Refining a minibinder against a HicA family toxin

The binder covered a surface of the Bacteroidota type II toxin-antitoxin system HicA family toxin that had two distinct parts. A helix offered a hydrophobic patch bordered by asparagines, while the neighboring strands and loops offered a more polar face rich in arginine and histidine.

Target sequence: MGDLGGPVLTKCWESYLVFKKCRFDRQQGTHHHWKCPDCWRTVTFWGNKKEVPRFHIINNLRNLGVSNGEFNKWVKENCK

Starting minibinder, 88 residues: SKKELLAKILLAKIYIGIDSLFKLYEKGYGKKLSKSDIEKMSDIYNRLNDIHDDIDKGKSPKKYIKEVDKLVNKAFKLGEKIGKRYNQ

In silico complex, binder last:
């Protein structure tokens, strides 16, 4: 189940969303909401922590149609 | 306004449901959850967020209250079932 390559820093996740041409939409408390052109659902996650919760990553990748493996490769190449 | 207050109440309920799923995954059962468990959690999470988005677009919160209550209850019941399964 945890086939993500490791903890995902919030900065890294946000860089990935920018790479996917998503834009920040709004913040309500700890929850950040982003709009992505490739997904009709809003991308929602806890954005006030150093790392994004793994469930939020896995669920949003599923909605974006991106495999965990593809994401792990991107993280390795783009997030030090 | 009454519409604005109801929307705030509904959003609070949505976040309770989302937090329940976070806790289920991250603090208790993240690595022991089956694919079916994760799919059920994702469905609840996605529908709660879809409703959140509809409310932000100005749709009436009143029509979503019972559905949100059901979704939050589903999240709690799922946590109970998973907890019982792994505590035997």
């Amino acid at each position: 189940m945890g086939d993500l390559g490791g903890p995902v820093l919030t900065k890294c996740w946000e860089s990935y969303l920018v790479f996917k041409k998503c834009r920040f939409d709004r913040q309500q408390g700890t929850h950040h909401h982003w709009k992505c052109p490739d997904c009709w659902r809003t991308v929602t996650f806890w954005g006030n922590k150093k790392e994004v919760p793994r469930f939020h990553i896995i669920n949003n990748l599923r909605n974006l149609g991106v495999s965990n493996g593809e994401f792990n490769k991107w993280v390795k190449e783009n997030c030090k | 306004s009454k519409k604005e207050l109801l929307a705030k109440i509904l959003l609070a309920k949505i976040y309770i449901g989302i937090d329940s799923l976070f806790k289920l995954y991250e603090k208790g059962y993240g690595k022991k959850l089956s694919k079916s468990d994760i799919e059920k959690m994702s469905d609840i999470y996605n529908r709660l967020n879809d409703i959140h988005d509809d409310i932000d677009k100005g749709k009436s919160p009143k029509k979503y209250i019972k559905e949100v209550d059901k979704l939050v209850n589903k999240a709690f019941k799922l946590g109970e079932k998973i907890g019982k399964r792994y505590n035997q």

All structures and binding outcomes described here were computational predictions, and none was measured.

In the starting design, binder residues L21, F22 and Y25 on helix 1 and M41 and Y45 on helix 2 gathered on and around target F55. Further along helix 2, binder D50, H52, D53 and D56 met the polar face. Each candidate was made from the best design so far, called the parent, and compared with it.

The first candidate combined M41R and D53K in helix 2, and the calculation strongly disfavored it. Binder M41 had rested against target F55, and binder D53 had hydrogen-bonded to target T42. The candidate could not be placed reliably. Positive charges probably suited neither the hydrophobic patch nor the basic face, though their effects were not separated.

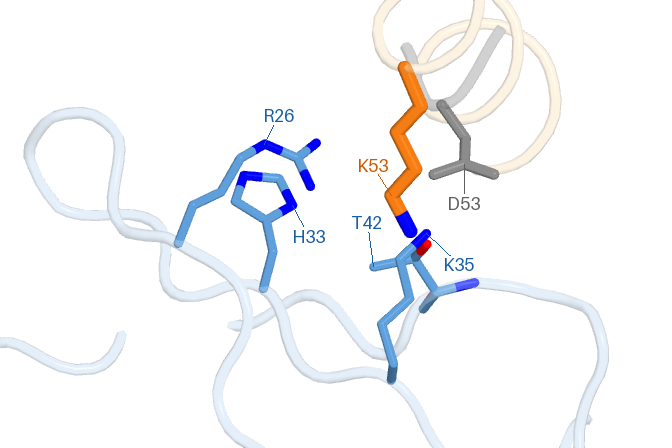
D53K laid onto the parent's pose, with the old side chain in gray, the new one in orange and target R26, H33, K35 and T42 in blue. Throughout, dashed lines are the polar contacts of just the one model drawn; the text goes by what most predictions agree on, which may be fewer bonds.

Y25H in helix 1, paired with K35N in helix 2, left the prediction about the same, and the parent was kept. Binder Y25 had touched target R54, F55 and I58, whereas the histidine found no lasting partner, and binder position 35 had none in either design. The pose shifted, bringing binder I16 against target F55 and binder F22 against target R54, which may have offset losses that included hydrogen bonds to the target backbone.

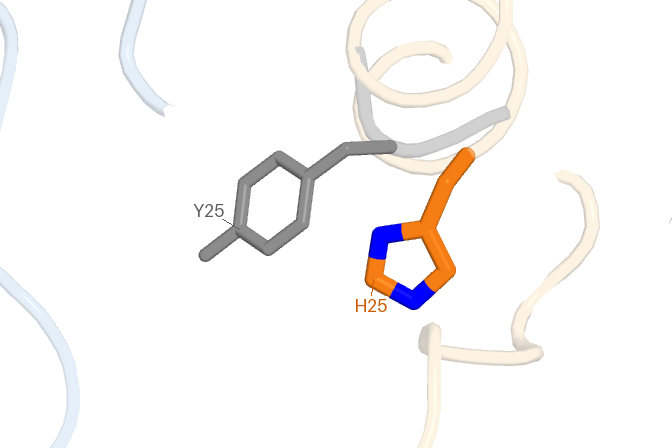
Y25H, with the parent laid onto the new pose and no target residue near enough to draw.

N46F, alone in helix 2, was disfavored. The asparagine had lain against target R41 and hydrogen-bonded to target N59 and N63. A phenyl ring cannot make those bonds and needs more room, either of which could explain why no dependable pose emerged.

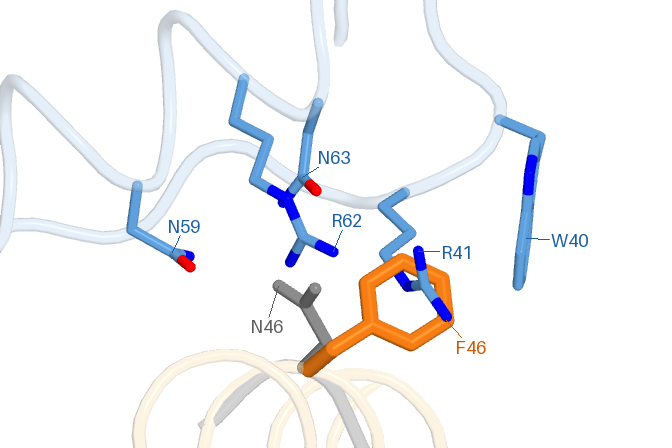
N46F laid onto the parent's pose, among target W40, R41, N59, R62 and N63.

The calculation disfavored the helix 2 pair K35E and S42N. Binder K35 had made no stable contact, while binder S42 had hydrogen-bonded to target N59. That made position 42 the likelier cause, but the candidate's placement was uncertain and neither mutation was isolated.

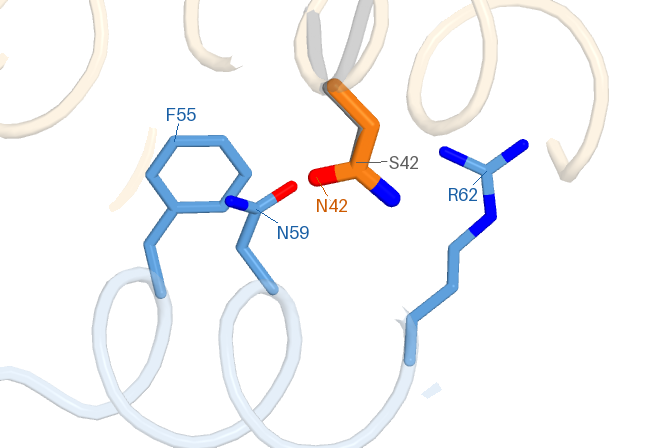
S42N laid onto the parent's pose, beside target F55, N59 and R62.

Combining S42N with Y45F, a turn further along the helix, was also disfavored. Binder Y45 had contacted target F55, H56 and N59 and hydrogen-bonded to the backbone of target T44. Phenylalanine keeps the ring but lacks the hydroxyl. With S42N present again and no trustworthy pose, the result did not establish that the hydroxyl mattered.

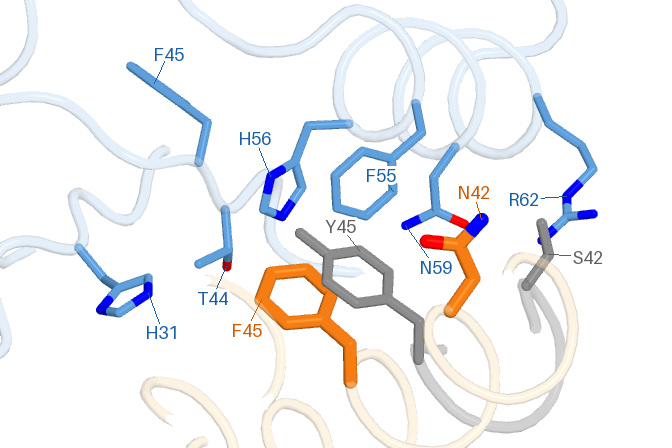
Y45F and S42N, with target residues including T44, F55, H56 and N59.

A candidate carrying Y15H in helix 1 and D50E in helix 2 was disfavored. In the parent, binder Y15 had leaned on target H31, and binder D50 had formed a salt bridge with target R41. A smaller ring or a longer acid could have disturbed these pairings, but the modelled complex was too uncertain to tell.

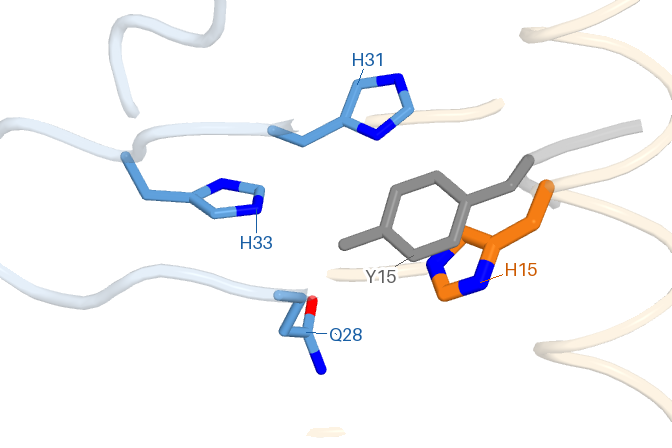
Y15H near target Q28, H31 and H33.

E26H in helix 1 together with Y45W in helix 2 came out disfavored. Binder E26 had lain along target R54 and hydrogen-bonded to its backbone. Histidine removed a negative charge beside that arginine, while tryptophan added bulk where the tyrosine had fitted between target T44 and F55. Either might have been costly, and no convincing pose was found.

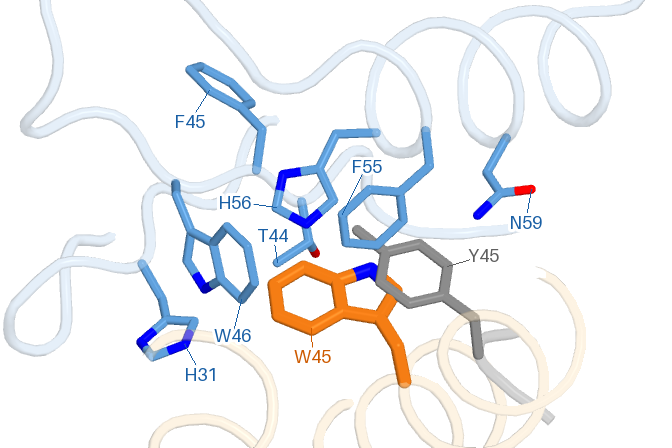
Y45W, with target residues including T44, W46, F55, H56 and N59.

The calculation was essentially indifferent to D53E in helix 2, so it was not carried forward. The longer acid kept the hydrogen bond to target T42 and reached target K35 to form a salt bridge, but it also approached the like charge of target D25. Attraction and repulsion may have roughly cancelled, a reminder to check every neighbor of a new salt bridge.

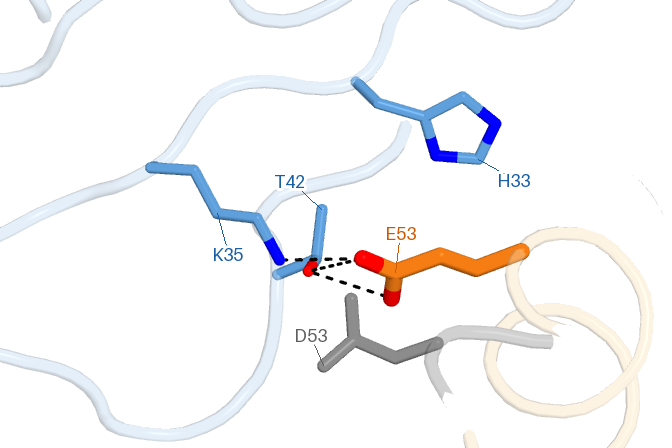
D53E beside target H33, K35 and T42.

Two helix 1 mutations, F22Y and E26R, were jointly disfavored. Binder F22 had nestled against target W46 and P53, where an added hydroxyl might have been hard to accommodate. The other mutation put a positive charge near target R54. Without a reliable pose, both explanations remained tentative.

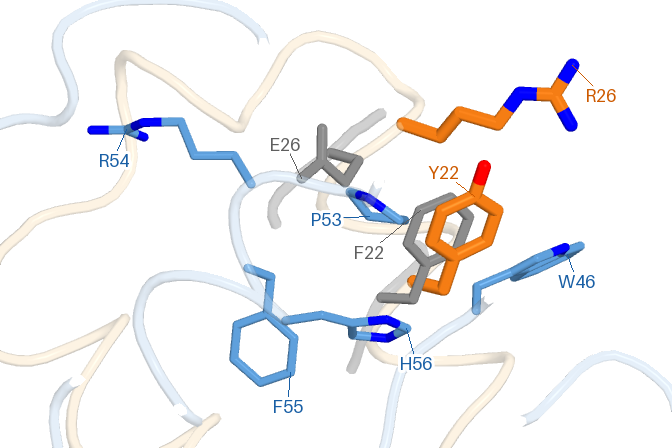
F22Y and E26R, with target W46, P53, R54, F55 and H56.

S42F, alone in helix 2, was strongly favored by the calculation and became the new parent. In place of the serine's hydrogen bond to target N59, the ring lay across target F55, I58, N59 and R62. Binder F22 also reached target F55, and binder E39 formed a salt bridge with target R62. Covering more of the target helix apparently outweighed the loss of the hydrogen bonds from binder E26 and Y45 to the target backbone.

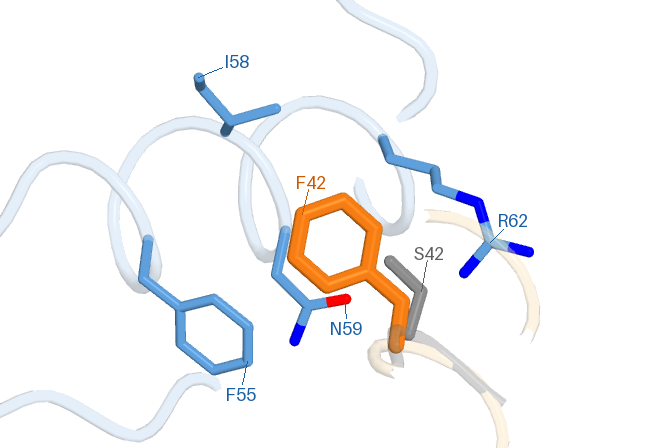
S42F beside target F55, I58, N59 and R62.

On this parent, Y45R was heavily disfavored. The tyrosine had sat against target F55 and H56, hydrogen-bonding to the latter, and the arginine variant had no well-defined placement. A charged group was probably a poor match for this aromatic neighborhood on an already basic surface.

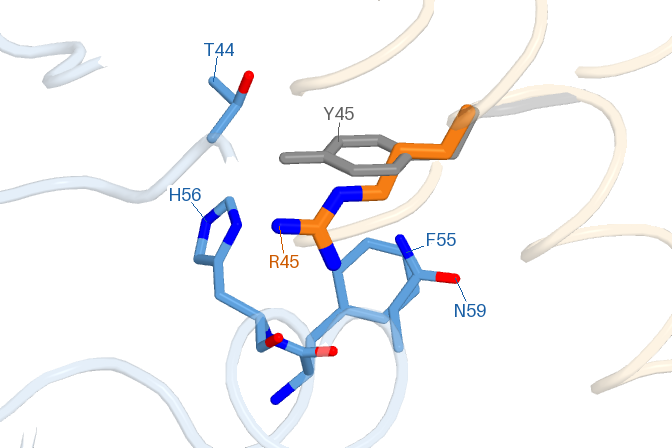
Y45R laid onto the parent's pose, near target T44, F55, H56 and N59.

The calculation disfavored F42N by a wide margin. The mutation removed the ring that had spanned target F55, I58, N59 and R62, and the pose became unreliable. A small polar amide presumably could not cover the same surface, which supported the case for hydrophobic bulk at this position.

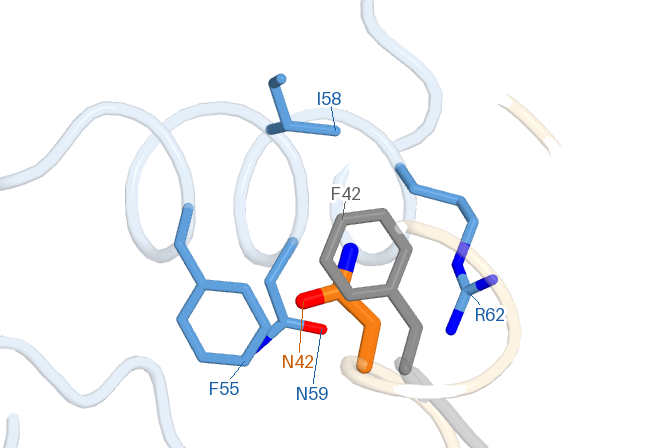
F42N beside target F55, I58, N59 and R62.

D50Y in helix 2 was strongly disfavored as well. In this parent, the aspartate had touched target W40 and paired with the charge of target R41, both in a loop. The candidate gave no credible pose. Losing the salt bridge or crowding the loop could account for this, suggesting that a ring was not useful everywhere along helix 2.

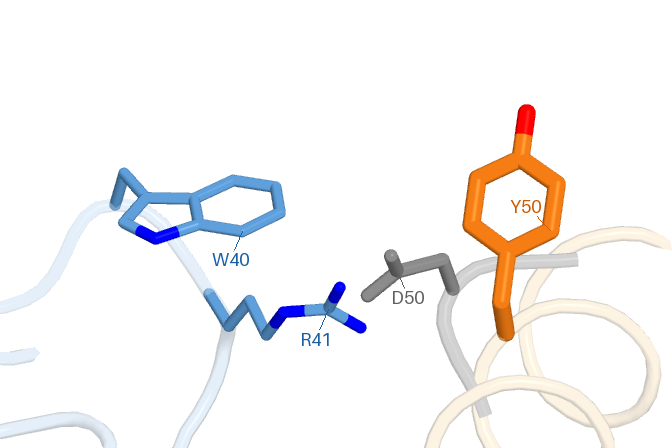
D50Y next to target W40 and R41.

The helix 2 pair Y45L and H52D was strongly favored, and both mutations joined S42F in the parent. Leucine gave up the tyrosine's contacts with target H56 and fitted against target F55 and N59. Aspartate exchanged the histidine's hydrogen bond to target Q28 for a salt bridge with target R26. On helix 1, binder Y15, I18 and L21 gained contacts with target Q28, H31 and F55, respectively. A compact hydrophobe and a complementary charge were both plausible benefits, but neither could be credited alone.

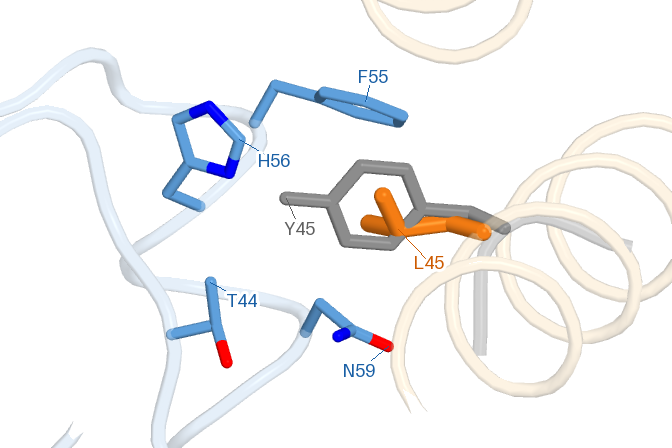
Y45L among target T44, F55, H56 and N59.

Y29S, in the loop between binder helices 1 and 2, was sharply disfavored. The tyrosine had both touched and hydrogen-bonded to target D3 and R54, whereas serine held no lasting contact. Binder Y25 also lost touch with target R54. Serine was probably too short to reach this edge of the site.

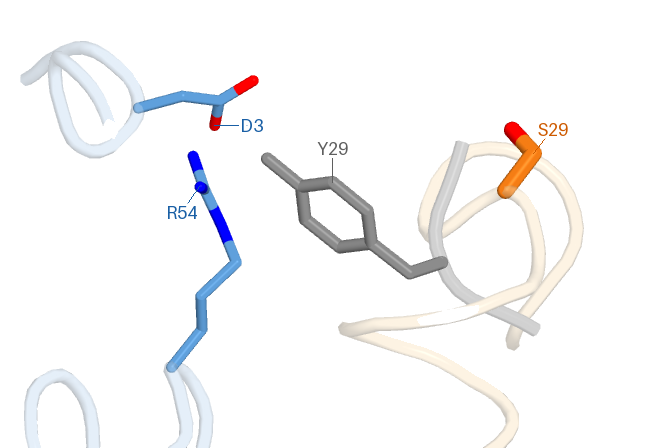
Y29S with target D3 and R54.

When Y29W was combined with the reversion F42S, the calculation strongly disfavored the result. Despite its size, tryptophan did not keep the tyrosine's contacts with target D3 and R54. Serine recovered its hydrogen bond to target N59 but surrendered the ring's broad coverage. Both changes may have contributed, and a new salt bridge between binder D43 and target R62 evidently did not compensate.

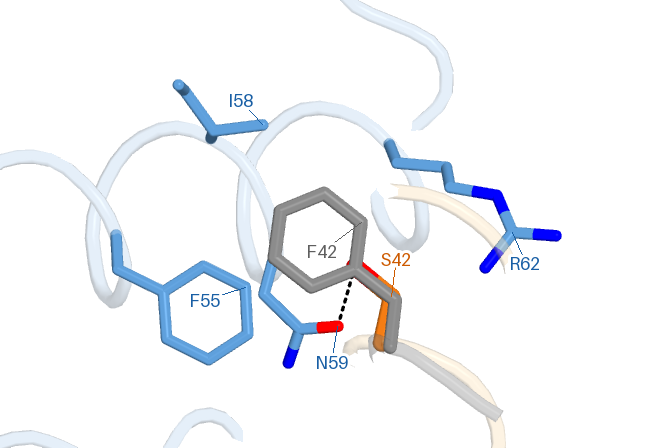
F42S beside target F55, I58, N59 and R62.

E26P in helix 1 with N46F in helix 2 was heavily disfavored. Binder E26 had only grazed target R54, but proline can distort a helix regardless of contacts. N46F, already disfavored alone on the starting design, again removed the amide that bonded to target N59 and N63. No dependable pose emerged, and the proline's share of the effect was unknown.

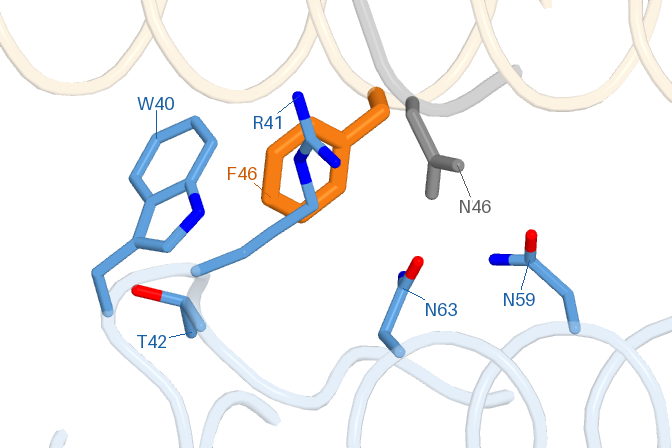
N46F laid onto the parent's pose, among target W40, R41, T42, N59 and N63.

The best design overall carried S42F, Y45L and H52D. The calculation strongly favored it over the starting design, and its interface was predicted with confidence.

Final sequence: SKKELLAKILLAKIYIGIDSLFKLYEKGYGKKLSKSDIEKMFDILNRLNDIDDDIDKGKSPKKYIKEVDKLVNKAFKLGEKIGKRYNQ

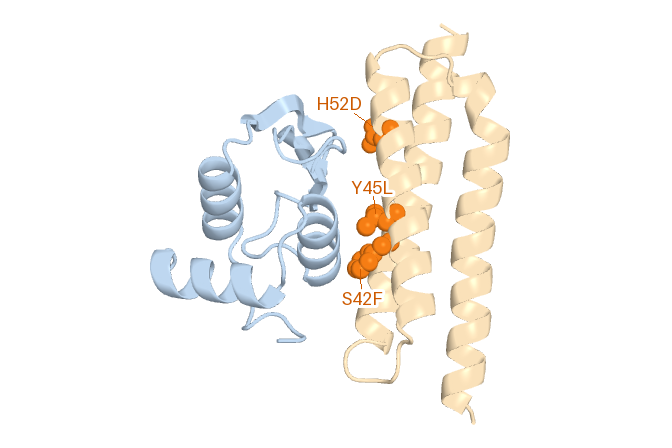
The whole final complex, with the target in pale blue, the binder in pale orange and the side chains changed by S42F, Y45L and H52D as orange spheres.

Taken together, the predictions favored a hydrophobic cluster around target F55, built from binder L21, F22, Y25, M41, F42 and L45. The clearest evidence was at binder position 42, where phenylalanine was much preferred to serine or asparagine. Leucine suited binder position 45, at least alongside H52D. At the edge of the cluster, the calculation preferred tyrosine at binder position 29, reaching target D3 and R54, and asparagine at binder position 46, bonding to target N59 and N63.

On the polar face, the favored design matched arginines with acids: binder D50 met target R41, and binder D52, D53 and D56 met target R26. The predictions argued against arginine at binder position 45, aromatic rings in place of binder N46 or D50, and small polar replacements for binder Y29 or F42. Less directly, since the evidence came from paired mutations, they also favored keeping positive charge away from binder positions 26, 41 and 53.